Student: Which surface of this bacterial endonuclease does the binder cover?

Tutor: A patch of helices, strands and loops that mixes charged and nonpolar side chains. All structures and outcomes here are computational predictions, untested by experiment.

Student: The target sequence is: MKPWYVYILRCADDTLYTGITNDLEMRLRTHAEGRGAKYTRGRLPVELLYREQATSRGEATRREMAIKRLPRQGKLALVGGQGG

The starting antibody Fv is: VH: DVQLVESGGGLVQPGGSLRLSCTVSGIDLRYDGITWVRQAPGKGLEYIGYIFSVGSTNYADSVKGRFTISKDTSKNTVYLQMNSLRAEDTAVYYCARVLGGFYAKNLWGQGTLVTVSS VL: DIQMTQSPSTLSASVGDRVTITCQSSQNISDNYGVSWYQQKPGKAPKLLIYWASLLQSGVPSRFSGSGSGTEFTLTISSLQPDDFATYYCAGRIRLSPLTFGQGTKLEIK

Backbone model:
């Protein structure tokens, strides 16, 4: 069973993009090659700042929505917490 | 636990080439990037370059065109290929998990000495 | 690329002193996450002290603190201890620019 991830990218214009996927390595390559979301295609290069595993697509979607509602400082707090 | 170990340093003549390795553990190179930093004897720290998780790279102007960073994720190893070496490249070379202060846990290897001398 | 100008280059102080090291960036660093401070002792790799301009790394004594925003950043040691004699570096970047280190401050026993 492929795990689902919720992730945050830092874009070239210093904005943050949140997404979900069940194949994070492939999704990052898709973004980097300019074949990802419209938002990130205009803002290359991008950098993975955060990943979090979810048990299902539904859980990943709920987490994505919750993260998207956070202000920038809230999203960056998640990033800082993953480093320990 | 996270660990970074540099290897491949040594004595090389001006104009020569050398490849350094940074073997990592506790870091997943598919999702994390690695920085190279050098320090000439008695001098400060100098950023060399960075490799992103997706394989793209960024370099300091002082080494652009001469140095190349690459990685092999199956070997958990990042490489620094140094070409057209000059005496000014003499330094201890560190690999590190640092990204402009972004990560709460920065880790540095112990460094490997490169001496460029006739 | 940004420039990080660190001062002073050398600082002589006694145990118990309060010391301050400053770092100025050539451009505004609006994202404090781009600023960090390191301690280095001879023959050793640098050790992270402060990240995101003001947050203390785990295991670093509380006498160390960082502050600042914009173009000016400060590392302070509130009461200098014998173990604190070392060289200190700031580092900074904006967005995805190359990371730049300050020139270093050597903190020596008076």

Tutor: Numbering is sequential along each chain, and residues without VH or VL are the target's. Each variant is compared with the template, the best design so far.

Student: What does VL R95L, in CDR-L3, do?

Tutor: It is inferior by the score. Neither the start nor this variant has a reliable pose, so contacts offer no explanation.

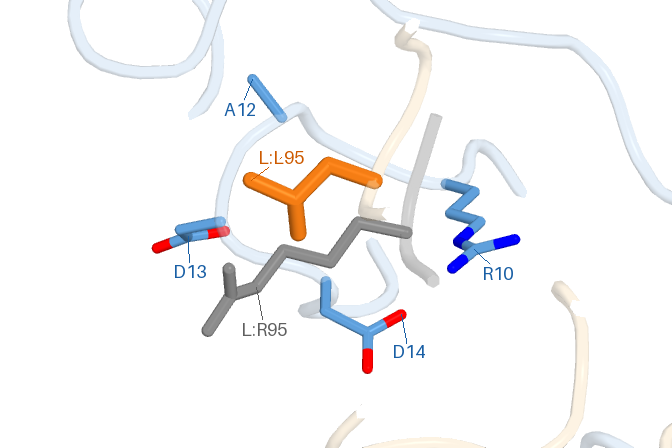
VL R95L near R10, A12, D13 and D14, with the old side chain gray, the new one orange and target residues blue. The close-ups each come from a single predicted structure, whose polar contacts are dashed; the description keeps to bonds found in a majority of the models.

Student: And VL Y33D, in CDR-L1?

Tutor: Predicted binding is stronger, and this becomes the template. A credible pose emerges, with VL D33 forming a salt bridge to R10. That pairing may help position the loop, despite the like charge of nearby D14.

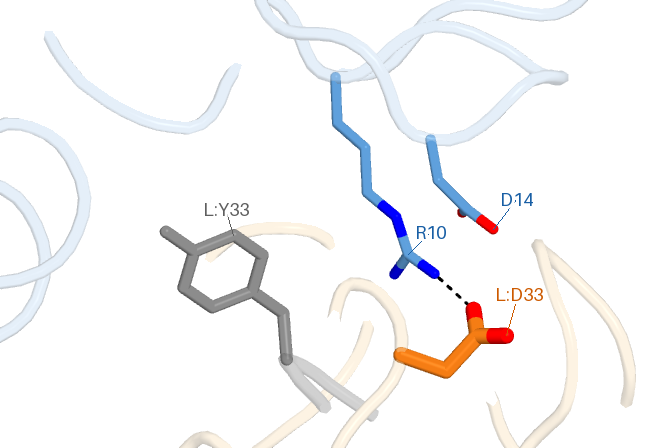
VL Y33D near R10 and D14, with the earlier binder overlaid on the variant's pose.

Student: What about VL R95K?

Tutor: It is predicted to be neutral, so the template stays. Arginine grazes R10, A12, D13 and D14; lysine keeps the charge and rests against D14, while VL L96 gains contact with E47.

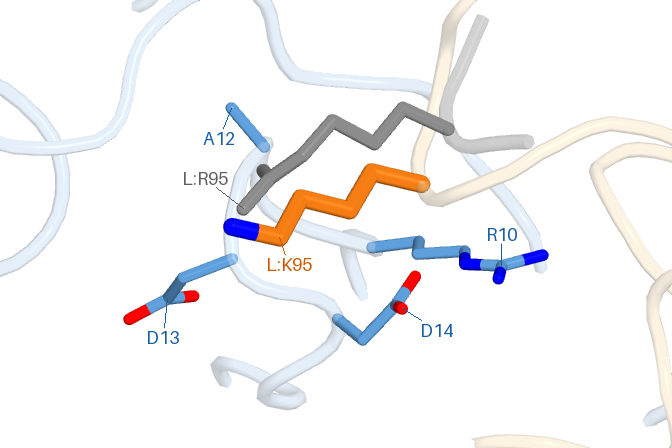
VL R95K beside R10, A12, D13 and D14.

Student: How does VH V54L, in CDR-H2, fare?

Tutor: Predicted binding is weaker. Valine sits against helix residues L28 and A32, whereas leucine leaves the pose uncertain. Perhaps the longer side chain does not fit.

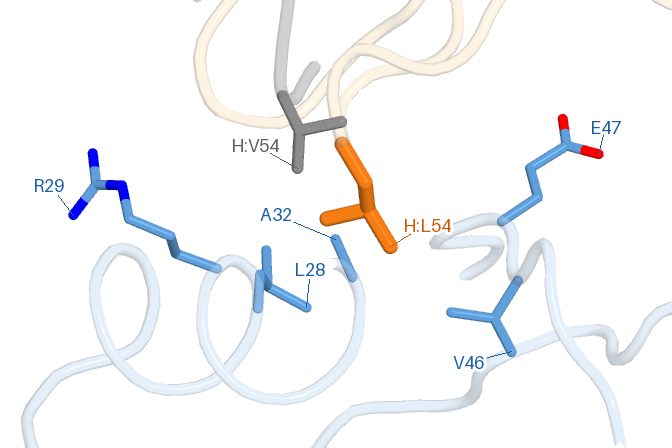
VH V54L near L28, R29 and A32.

Student: Suppose VH D32Y comes with VL N32Q/Y51W/R95K?

Tutor: The combination is superior by the score and is carried forward. VH Y32 trades a salt bridge with R51 for packing against L48 and R51 and a hydrogen bond to Q82. VL Q32 loses D14 but bonds to R72 through its backbone. VL W51, in the framework, covers L76 as well as G80, and VL K95 makes only light contact. The pose also shifts, bringing VH F52 against P45 and breaking VH R30's salt bridge with E25. No single replacement can take the credit.

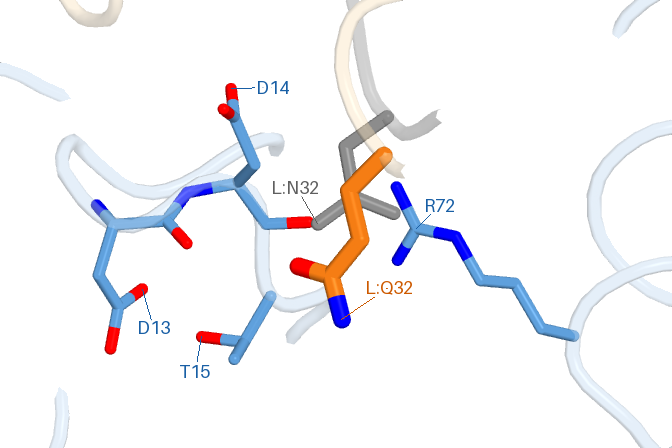
VL N32Q near D14 and R72.

Student: What happens with VL S30R, in CDR-L1?

Tutor: It is predicted to be strongly deleterious. Serine just brushes D14, and with arginine no dependable pose remains. Bulk may outweigh any attraction to the aspartate.

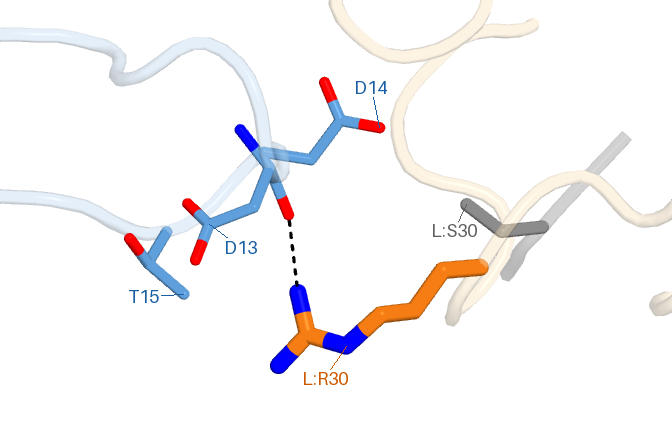
VL S30R near D13, D14 and T15.

Student: And VH Y31L, in CDR-H1?

Tutor: This is predicted to be beneficial and joins the template. Leucine touches L24, E25, L28 and R51, as tyrosine does, while VH Y32 loses its R51 packing and Q82 bond. The contacts don't explain the gain, though a smaller aliphatic group may nest better among leucines.

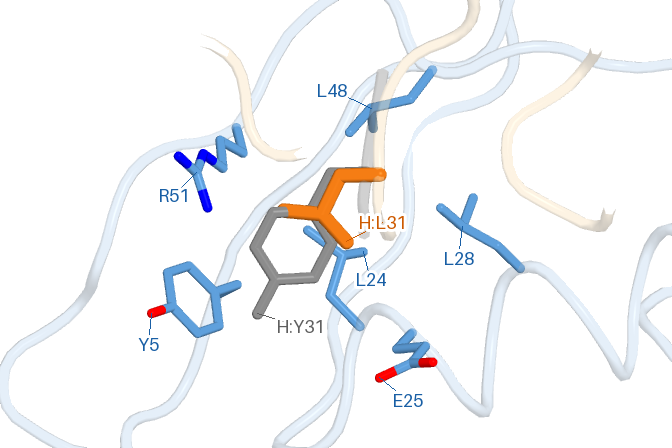
VH Y31L among L24, E25, L28, L48 and R51.

Student: What about VH R30L/F102Y/Y103W with VL K95L?

Tutor: Predicted binding is much weaker, and the pose becomes unreliable. In the template, VH R30 lies against E25, VH F102 skims G83, VH Y103 has no consistent partner, and VL K95 grazes A12 and D14. Removing positive charges near acidic residues may hurt, but so might enlarging the CDR-H3 aromatics.

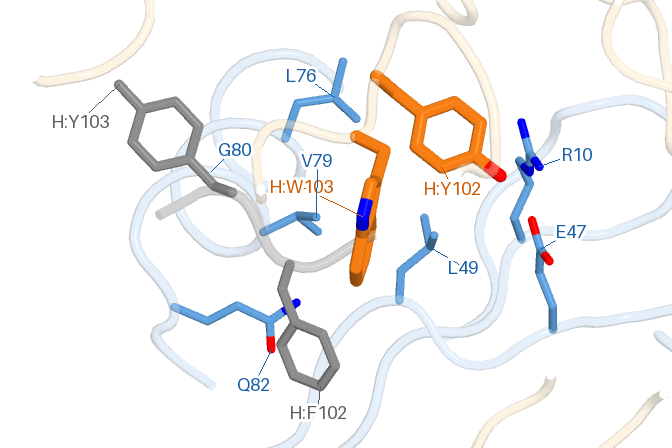
VH F102Y/Y103W overlaid on the earlier design's pose, near R10, L76, G80 and Q82.

Student: And VH L31Y/Y103F with VL Q32L/D33M?

Tutor: By the score, it is far inferior. VL L32 loses glutamine's contacts with R72, and VL M33 touches R10 instead of D14. VH Y31 drops L28 for L48, VH F103 remains unengaged, and VH Y32 gains a hydrogen bond to R51. Reversing the helpful leucine replacement and releasing R72 are both plausible costs.

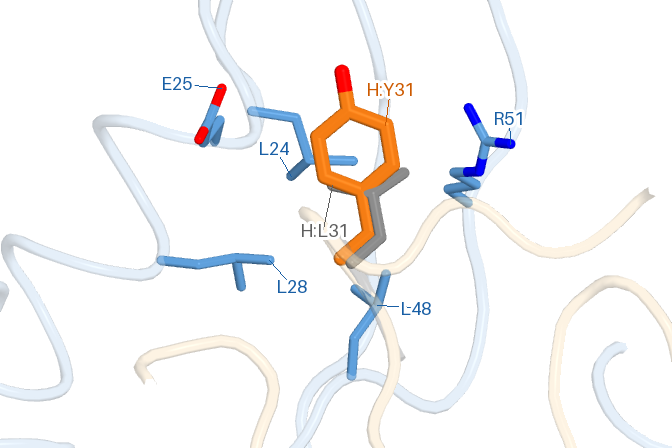
VH L31Y among L24, E25, L28, L48 and R51.

Student: What does VH R30Q, in CDR-H1, do alone?

Tutor: Predicted binding weakens sharply. Arginine lies against E25, while glutamine yields no trustworthy pose. That suggests a positive charge helps beside this glutamate.

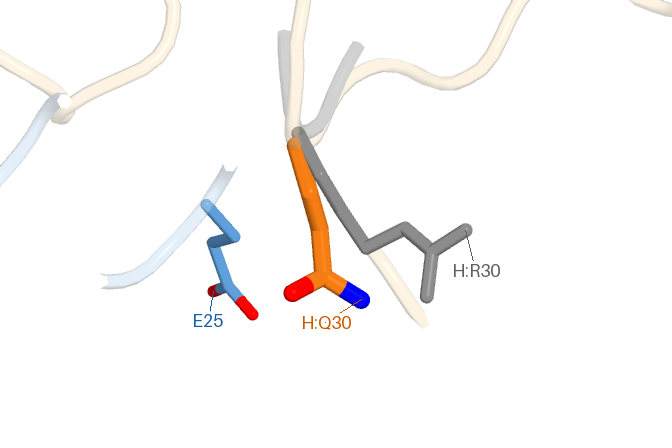
VH R30Q beside E25.

Student: How about VL D33N?

Tutor: It is superior by the score and becomes the template. By now VL D33 no longer shows its R10 salt bridge and presses against D14, a like charge. Asparagine keeps the shape and the contact, probably relieving the repulsion.

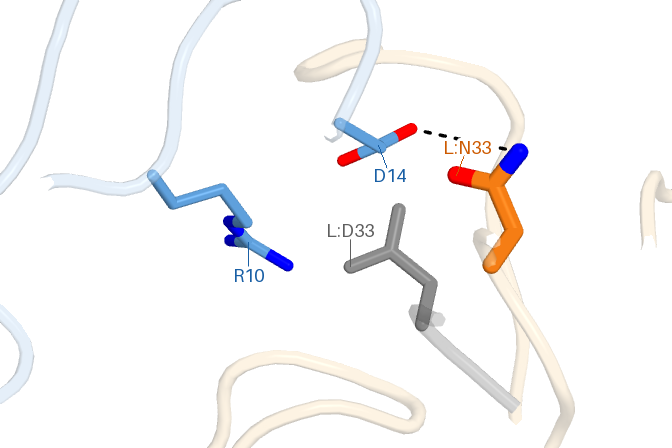
VL D33N near R10 and D14.

Student: And VH L31I/Y50R with VL N33H/W52I?

Tutor: The set is predicted to be very deleterious. VH I31 keeps leucine's partners, VH R50 turns a hydrogen bond with E47 into a salt bridge, VL H33 adds a hydrogen bond to D14, and VH R30 regains its E25 salt bridge. However, VL I52 in CDR-L2 touches only L76, where tryptophan also covers R72 and Q73. That loss may outweigh the polar gains, though it is not isolated.

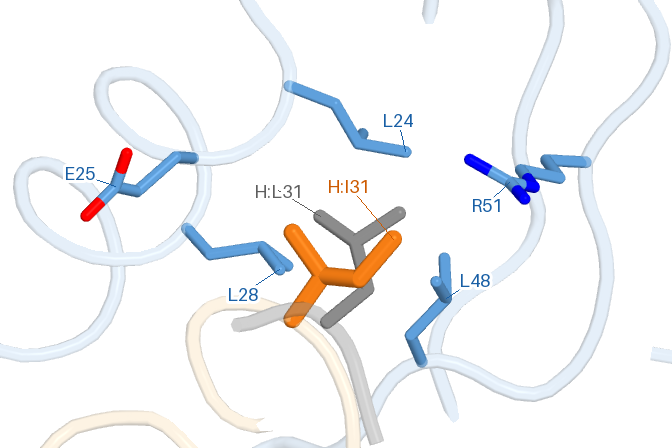
VH L31I among L24, E25, L28, L48 and R51.

Student: What about VL W51K?

Tutor: Predicted binding is far weaker. Tryptophan lies across L76 and G80, but lysine scarcely reaches G80, and VL W52 exchanges R72 for V79. This nonpolar stretch of helix seems to suit a broad ring better than a flexible, charged chain.

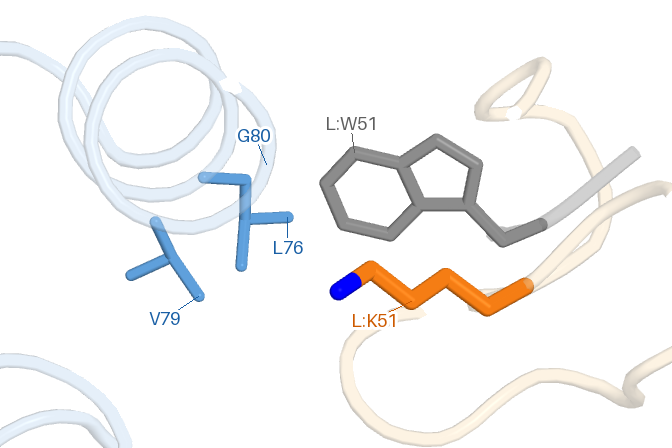
VL W51K near L76, V79 and G80.

Student: And VH R30Q on the current template?

Tutor: It is again inferior by the score, though less severely. Glutamine holds the E25 contact this time, but VL N33 loses D14. Both results are consistent with the positive charge being useful.

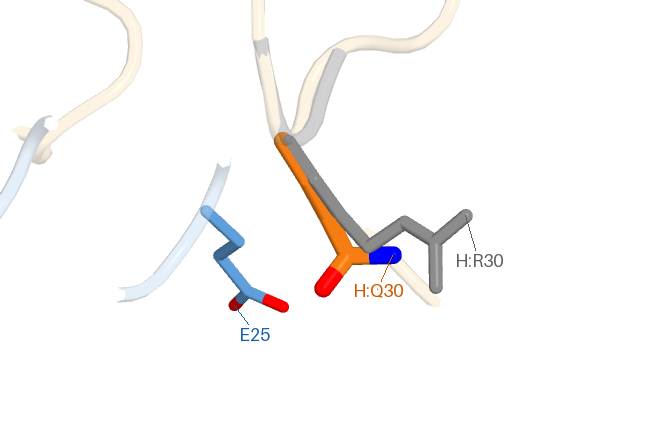
VH R30Q next to E25.

Student: How does VH K105M with VL Q32N/K95G/L96G fare?

Tutor: Predicted binding drops steeply, with no convincing pose. In the template, VH K105 hydrogen-bonds to the Q82 backbone, VL Q32 holds R72, VL K95 touches A12 and bonds through its backbone to D14, and VL L96 covers A12 and P45. Methionine lacks lysine's donor group, asparagine is shorter than glutamine, and glycines remove packing and loosen CDR-L3. Any of these could contribute.

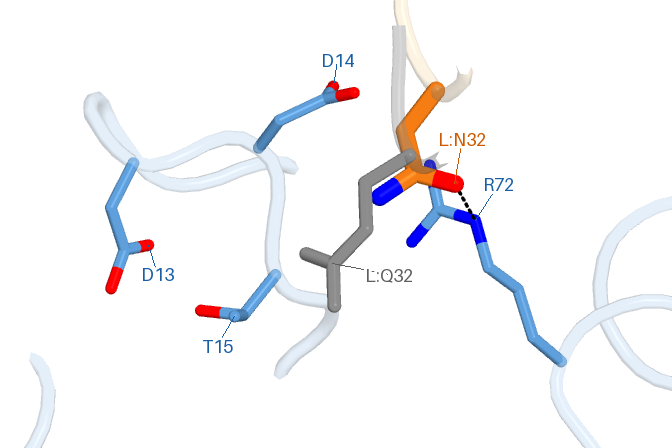
VL Q32N near D14 and R72.

Student: Which design is best overall?

Tutor: The one with VH Y31L/D32Y and VL N32Q/Y33N/Y51W/R95K. It is far superior to the start by the score, with a confidently predicted interface.

Its sequence is: VH: DVQLVESGGGLVQPGGSLRLSCTVSGIDLRLYGITWVRQAPGKGLEYIGYIFSVGSTNYADSVKGRFTISKDTSKNTVYLQMNSLRAEDTAVYYCARVLGGFYAKNLWGQGTLVTVSS VL: DIQMTQSPSTLSASVGDRVTITCQSSQNISDQNGVSWYQQKPGKAPKLLIWWASLLQSGVPSRFSGSGSGTEFTLTISSLQPDDFATYYCAGRIKLSPLTFGQGTKLEIK

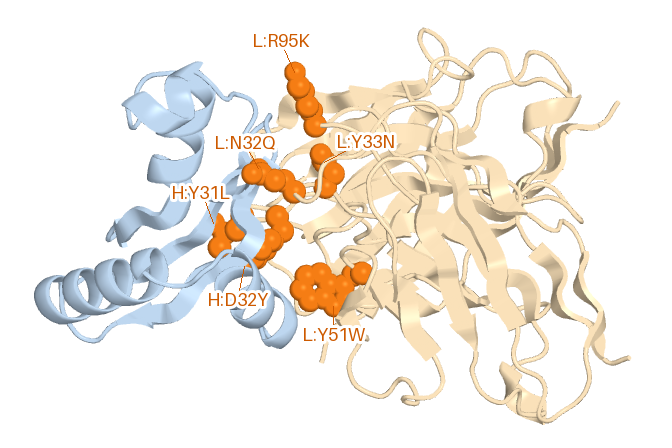
The final complex, with the target pale blue, the binder pale orange and side chains that differ from the start as orange spheres.

Student: So what does this target want from a binder?

Tutor: The predictions favor leucine at VH 31 against L24, L28 and L48, compact valine at VH 54 beside A32, and arginine at VH 30 next to E25. They favor tryptophan at VL 51 over L76 and G80, and neutral, polar asparagine at VL 33 against D14.

Other contacts look worth keeping, though none is tested alone: VL W52 and VL Q32 at R72, VH Y32 at L48, VH F102 across R10, D14 and R72, VH K105 at Q82, and VL L96 at A12 and P45.

The predictions disfavor a negative charge pressed against D14, arginine at VL 30, extra length at VH 54, lysine at VL 51, and removing the charge at VH 30.